# Fitting a nanobody to a helix and its neighboring loops

A glutamate projects from a helix of the luciferase domain-containing protein of Limnohabitans planktonicus. In the starting model, a nanobody gathers its second binding loop, CDR2, around this charged side chain, while its third loop, CDR3, reaches past the end of the helix. Every structure and outcome described here is computed rather than measured.

Target sequence: MHKLKQFLPQKIYLPHTMKLSDKGPIKPPPTMPGLLGDLVETIQKWPGVISATHWDLYRPSVADGADFYIGDNEIGHIHFDGEAHVATDAQISQSFIEQGKAQPFRYRADPTYRHWTQVKITNPTHCENTLALFRANYERLTVLARPVTC

Starting nanobody: QVQLQESGGGLVQAGGSLKLSCTASGLTGDNYVLGWFRQIARKKREFVASIGGVSGFTNYLDSVKGRFIISRDDAKNTLYLQMNSLKPEDTAVYYCAALVPTYDLGGFTGWDYWGQGTQVTVSS

Here is the predicted structure of the unmutated complex.
């Protein structure tokens, strides 16, 4: 998926998300029906969130969901099939996994995704867990975007 | 409109405990990230702890992890910092602060609202 990052030297190998502009054309996110639509629309209204089409891994001109960003940092993305992938740090990841509210992201073998989490959304409880997970990461990234004044 | 006021500072012996409070007025809802910073004499202001407004997630300066506990009571619009196992190097002016979660490409730095500070002095 992010093949170029696999060639970076280890000493500068810090986990970070791919910029939205590097994923493909920036287009309005698709609408989604039902519980997914309500979830996506809620996140899209958070101040500073940029949401765009999430492209299919193997067919880069095919929409596969919605991306959510704060500046150059991905919060996460939600696929049409209800898979939510969240670019969490170690603390948020461990907390939600320990509570049984999220799972480790399936591609964590890649150091870029080492602390990412996932939720397969099939019911309202999964929506609540996903919303809480996205909110935790959103708040973290807004703090990181506002460094301490000297 | 938003005003933050710290209290609970004072003098305490090393190994002791102190609980700081920060009352907020003008906050609308629980959207704000709240935090504590400190300024040791002749040093830059440094982050101590934060707690997410909606998420409730906490973050701590490494040197205070396990000793300090941040919490909030939204019904009272009050932020707390329970400081345990205090050391002389914790001596500082402690500030509470609030951050509106958002992103601004204009390059704003620092947090949006600040209290006036409360002195904590830890004696040997």

Residues are numbered sequentially along each chain, not by an antibody convention. Each mutant is built on the best design so far, called the baseline, and compared with it. All mutations are in the binder.

## CDR3 and the target's loops

The first mutant combines Tyr103→Asp with Gly106→Thr. Tyr103 rests against the target's Ile70, Gly71 and Ala145, while Gly106 has no consistent partner. The pair comes out far ahead in the prediction and becomes the baseline.

Asp103 lies against target Pro47 and hydrogen-bonds to the backbone of Gly48, which also pairs with the backbone of binder Thr102. Aspartate is a good acceptor for backbone NH groups, so it plausibly anchors this loop. Thr106 makes no lasting contact, though it could contribute by shaping CDR3.

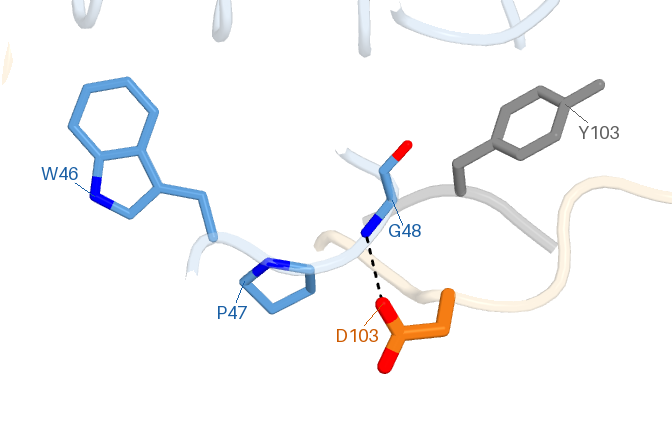
Tyr103→Asp beside target Trp46, Pro47 and Gly48, with the old side chain in gray, the new one in orange and target residues in blue. Each close-up shows one of several predicted models, with close polar atoms joined by dashes; the text follows the consensus of the predictions, so the two can differ.

Pro101→Ser replaces a ring that sits against target Thr142. This mutant is a much poorer predicted binder. Serine only grazes target Pro47 and Tyr138, and binder residues 102 and 103 lose their bonds to Gly48. A small polar residue probably supports the loop less well than a nonpolar one.

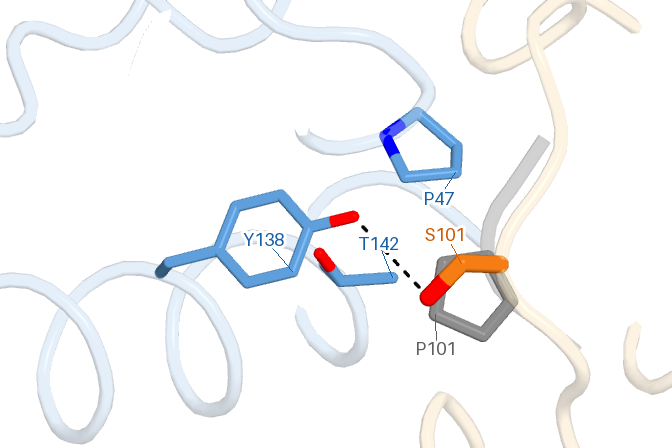
Pro101→Ser with target Pro47, Tyr138 and Thr142.

Trp111→Tyr changes the aromatic residue covering target Val143. It falls far behind in the prediction, with no reliable bound arrangement to inspect. The smaller, more polar ring may cover this hydrophobic spot inadequately.

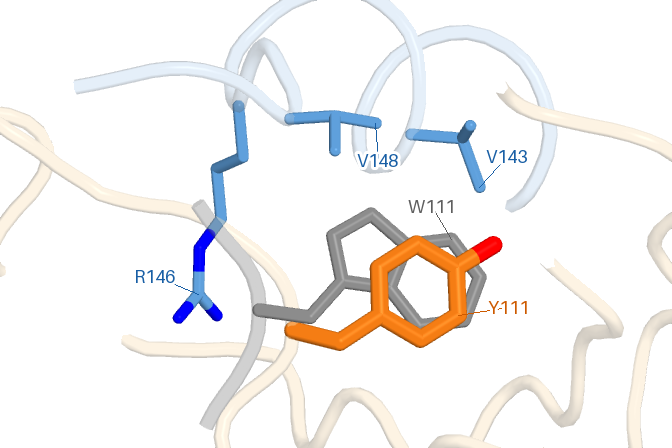
Trp111→Tyr near target Val143, Arg146 and Val148.

## Across the helical face

The next mutant carries Val33→His, Ser55→Tyr, Phe57→Thr and Pro101→Ser. On the target, Val33 touches Val143, Pro101 touches Thr142, and Ser55 meets Ala136 and hydrogen-bonds to Glu139, the projecting glutamate. Phe57 nestles among target Gln91, Ile92, Ser95, Phe96 and Ala136.

The result is a far poorer predicted binder whose placement is uncertain. Ser101 is already unfavorable alone, so this says little about the other mutations.

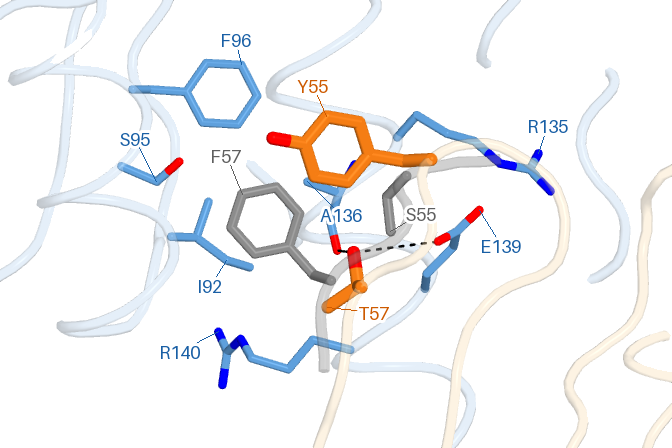
Phe57→Thr and Ser55→Tyr among target residues including Ile92, Phe96, Ala136 and Glu139.

Val33→Tyr, Ser50→Leu, Thr102→Arg and Asp103→His arrive together. Val33 contacts target Val143, Ser50 has no regular partner, and residues 102 and 103 hold the target loop at Gly48. In the prediction this combination comes out far behind, without a convincing docked structure. Crowding by the larger side chains and loss of the aspartate's hydrogen bond are both possible causes.

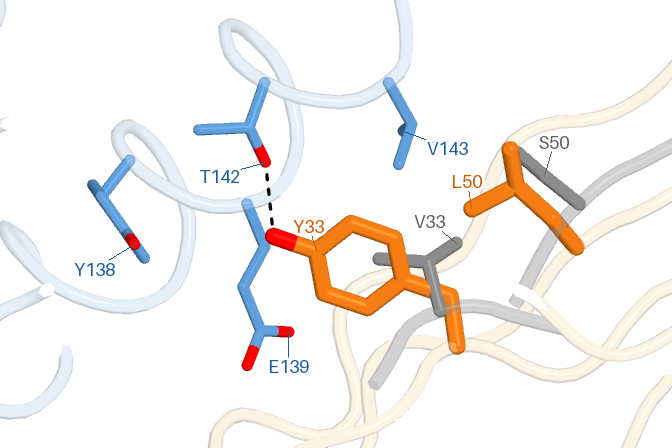
Val33→Tyr and Ser50→Leu with target Tyr138, Glu139, Thr142 and Val143.

Another mutant joins Phe57→Ile, Asp103→Tyr, Gly110→Asp and Asp112→Thr. Phe57 occupies the patch around target Ile92, and Asp103 bonds to target Gly48. Gly110 uses its backbone to hydrogen-bond to target Arg146 and Pro147, while Asp112 forms a salt bridge with that arginine.

This is a much poorer predicted binder, and the model cannot place it with confidence. Removing the arginine's charge partner may hurt, but that effect cannot be separated from the others.

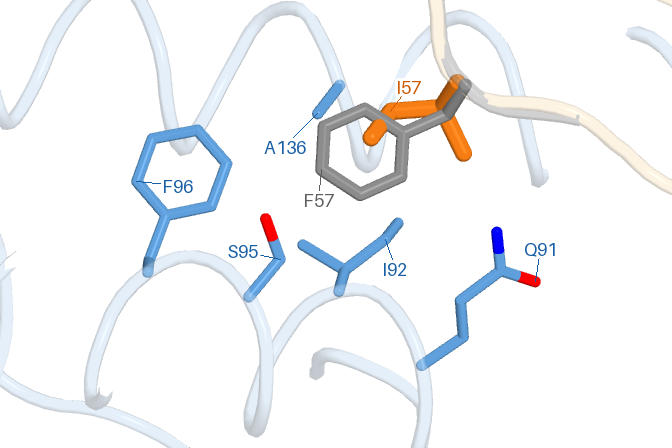
Phe57→Ile with target Gln91, Ile92, Ser95, Phe96 and Ala136.

Phe57→Leu is tried with Asn59→Leu, Leu99→Glu and Pro101→Ala. Phe57 spans its helical patch, Asn59 brushes target Asp89 and Gln91, Leu99 leans on target Val143 and Arg146, and Pro101 meets target Thr142. The prediction puts this mutant far behind and offers no dependable geometry. Smaller side chains at 57 and 101 may leave gaps, and a charge at 99 may be costly to bury beside a valine.

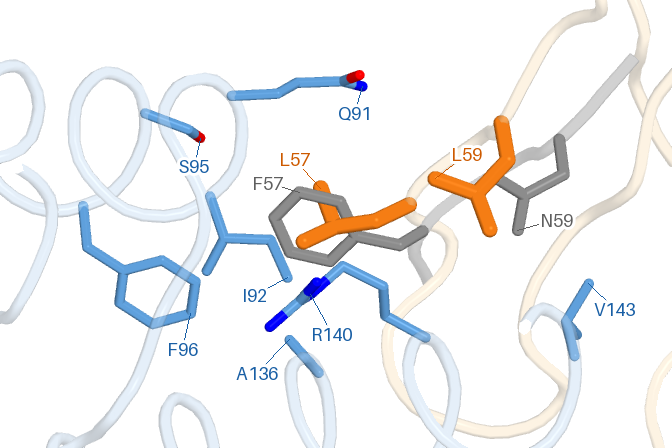
Phe57→Leu and Asn59→Leu near target residues including Gln91, Ile92, Phe96 and Ala136.

## Around target Ile70 and Glu139

Leu105→Ile alters a residue that only skims target Ile70, Gly71 and Arg146. The mutant comes out about level in the prediction, so the baseline keeps leucine. Isoleucine does settle against Ile70, but that contact brings no evident advantage.

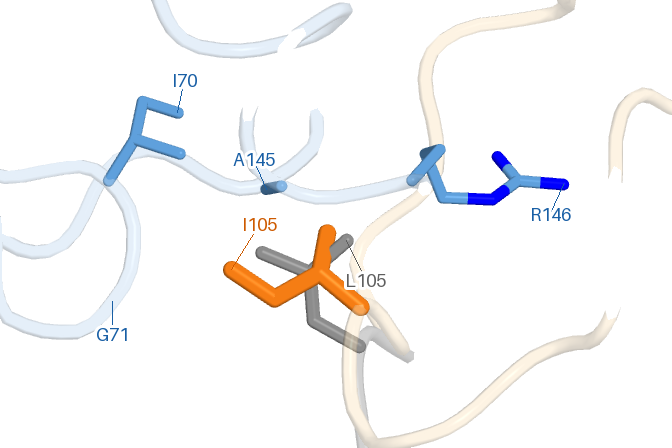
Leu105→Ile beside target Ile70, Gly71, Ala145 and Arg146.

Ser55→Tyr now appears alone. The serine sits against target Ala136 and bonds to Glu139 through both backbone and side chain. Tyrosine makes a far poorer predicted binder, with no well-defined complex. Both residues have a hydroxyl, but tyrosine carries it beyond a bulky ring, probably too far out to reproduce serine's close fit.

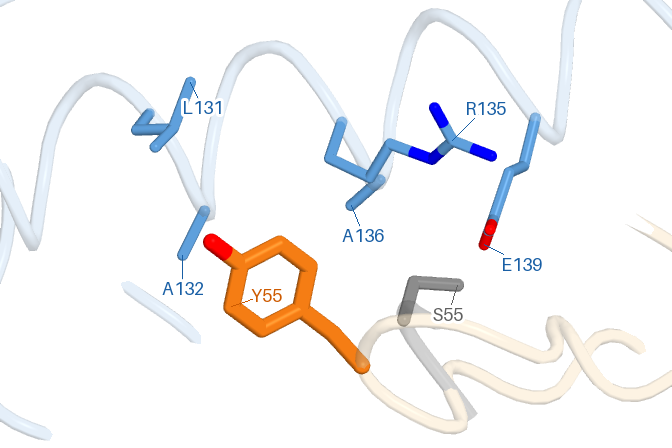
Ser55→Tyr with target Leu131, Ala132, Arg135, Ala136 and Glu139.

Phe57→Val and Leu105→Trp change the ring in the target's Ile92 patch and the leucine loosely adjoining target Ile70. Together they land far behind in the prediction. Val57 retains only Ile92, while Trp105 lies against target Gly48, Thr142 and Arg146. Lost coverage at 57 is a likely explanation, consistent with the other mutants lacking that ring, although the tryptophan may also be responsible.

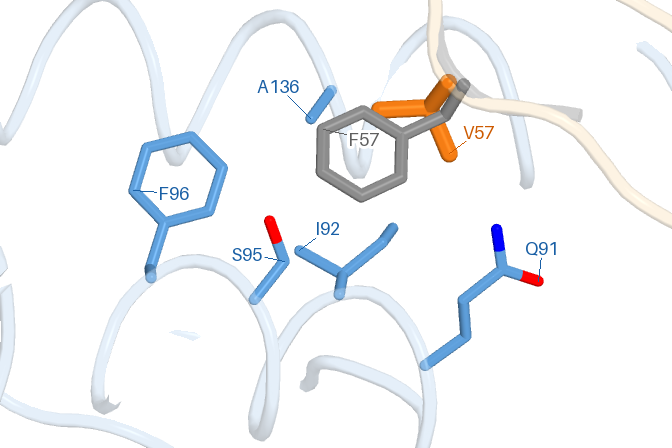
Phe57→Val with target Gln91, Ile92, Ser95, Phe96 and Ala136.

Val54→Arg replaces a residue that rests on target Arg135 and offers a backbone hydrogen bond to Glu139. The mutant is a much poorer predicted binder, and its position on the target is unresolved. Although the glutamate is nearby, a long positive side chain here may crowd or repel Arg135.

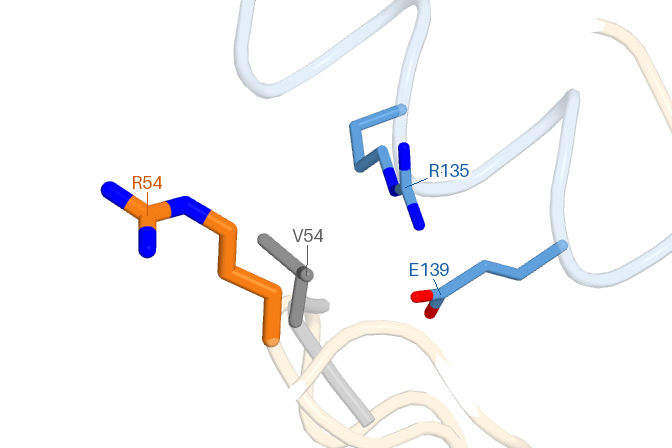
Val54→Arg shown against target Arg135 and Glu139.

## From target Gly48 to the helix end

Asp103→Ser shortens the side chain that touches target Pro47 and bonds to Gly48. It comes out behind in the prediction. Serine makes only glancing contact with both, and binder Thr102 loses its backbone bond to Gly48. This isolated change supports a role for aspartate itself, probably through its reach and its ability to accept hydrogen bonds.

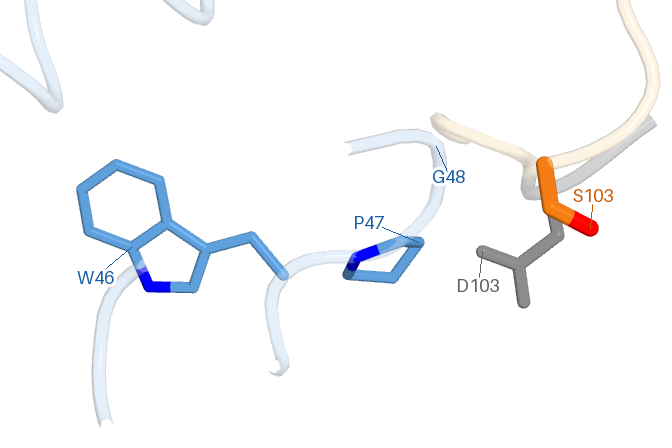
Asp103→Ser beside target Trp46, Pro47 and Gly48.

Thr58→Ala accompanies Leu99→Asp. The backbone of Thr58 bonds to target Gln91, and Leu99 contacts target Val143 and Arg146. The pair gives a far poorer predicted binder with no trustworthy placement. Alanine can in principle keep a backbone bond, so suspicion falls on the acid at 99, though it is never tested alone.

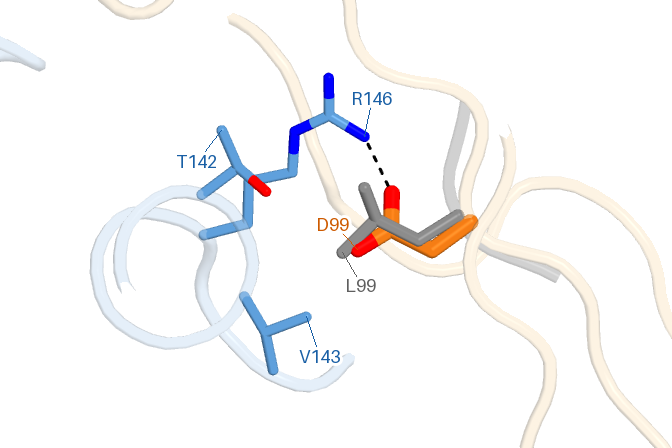
Leu99→Asp with target Thr142, Val143 and Arg146.

Leu105→Gln puts a polar amide where leucine lightly touches target Ile70, Gly71 and Arg146. This mutant is a better predicted binder and becomes the baseline.

The nanobody shifts on the target. Binder Asp30 gains a salt bridge and a backbone hydrogen bond with target Arg135, and binder Asn31 meets target Pro47, while residues 101 to 103 give up some contacts. Gln105 itself scarcely reaches Pro47, so its own contacts do not explain the gain, which may come from the repositioning.

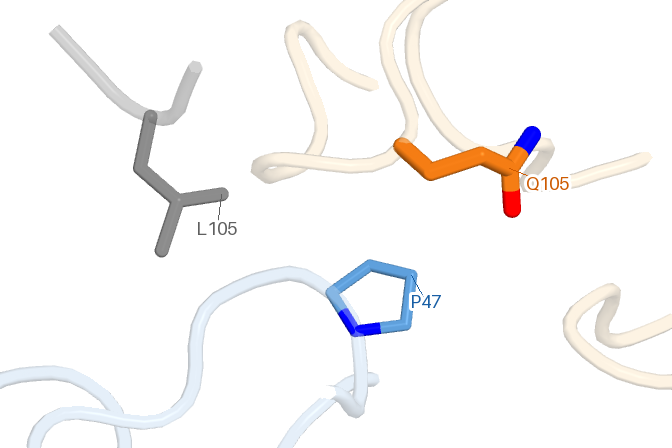
Leu105→Gln near target Pro47, with the two binders superimposed.

Gly29→Ser, Pro101→Ile, Gln105→Leu and Thr109→Pro are then combined. Pro101 now rests on target Pro47, Gln105 grazes that same residue, and Gly29 and Thr109 have no stable partners. The combination comes out ahead in the prediction and is carried forward.

The nanobody shifts again. Ile101 fits against target Tyr138 and Thr142, and Leu105 against target Gly48 and Ile70. Pro109 brushes target Arg146 and Pro147, while Ser29 stays free. Binder Asp103 recovers its bond to Gly48, and Asp30 releases Arg135. Fuller nonpolar packing and a stiffer CDR3 could explain the gain, but no single mutation can be credited.

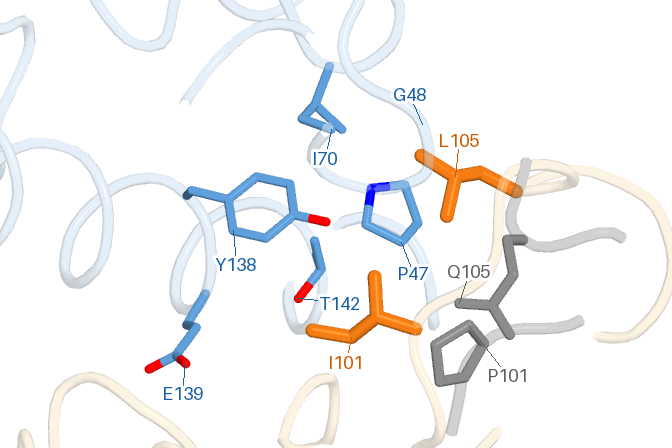
Gln105→Leu and Pro101→Ile, with the binders superimposed, near target residues including Gly48, Ile70, Tyr138 and Thr142.

## The interface as a whole

This last mutant is the best overall and a far better predicted binder than the start. It carries Gly29→Ser, Pro101→Ile, Tyr103→Asp, Gly106→Thr and Thr109→Pro, with position 105 back at leucine.

Final nanobody: QVQLQESGGGLVQAGGSLKLSCTASGLTSDNYVLGWFRQIARKKREFVASIGGVSGFTNYLDSVKGRFIISRDDAKNTLYLQMNSLKPEDTAVYYCAALVITDDLTGFPGWDYWGQGTQVTVSS

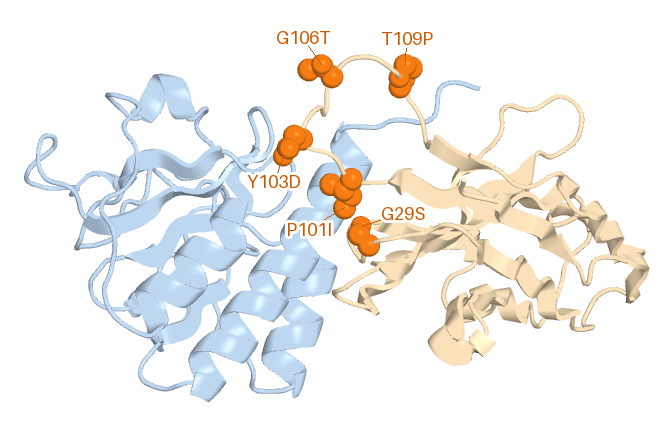
The final complex, with the target in pale blue, the binder in pale orange and side chains that differ from the start as orange spheres.

In CDR2, the predictions favor compact residues around target Glu139: valine over arginine at 54, and serine over tyrosine at 55. They also appear to favor an aromatic ring at 57 against the target's Ile92 patch, though Phe57 is only replaced alongside other mutations. At the helix end, the favored designs cover target Val143 with nonpolar Val33, Leu99 and Trp111, and hold target Arg146 with Asp112 and the backbone of Gly110.

Elsewhere in CDR3, the predictions favor aspartate at 103 to meet the backbone of target Gly48, and proline or isoleucine at 101. Position 105 is more tolerant, accepting leucine, isoleucine or glutamine. The computed results argue against serine at 101 or 103, a smaller ring at 111 and, less certainly, an acid at 99.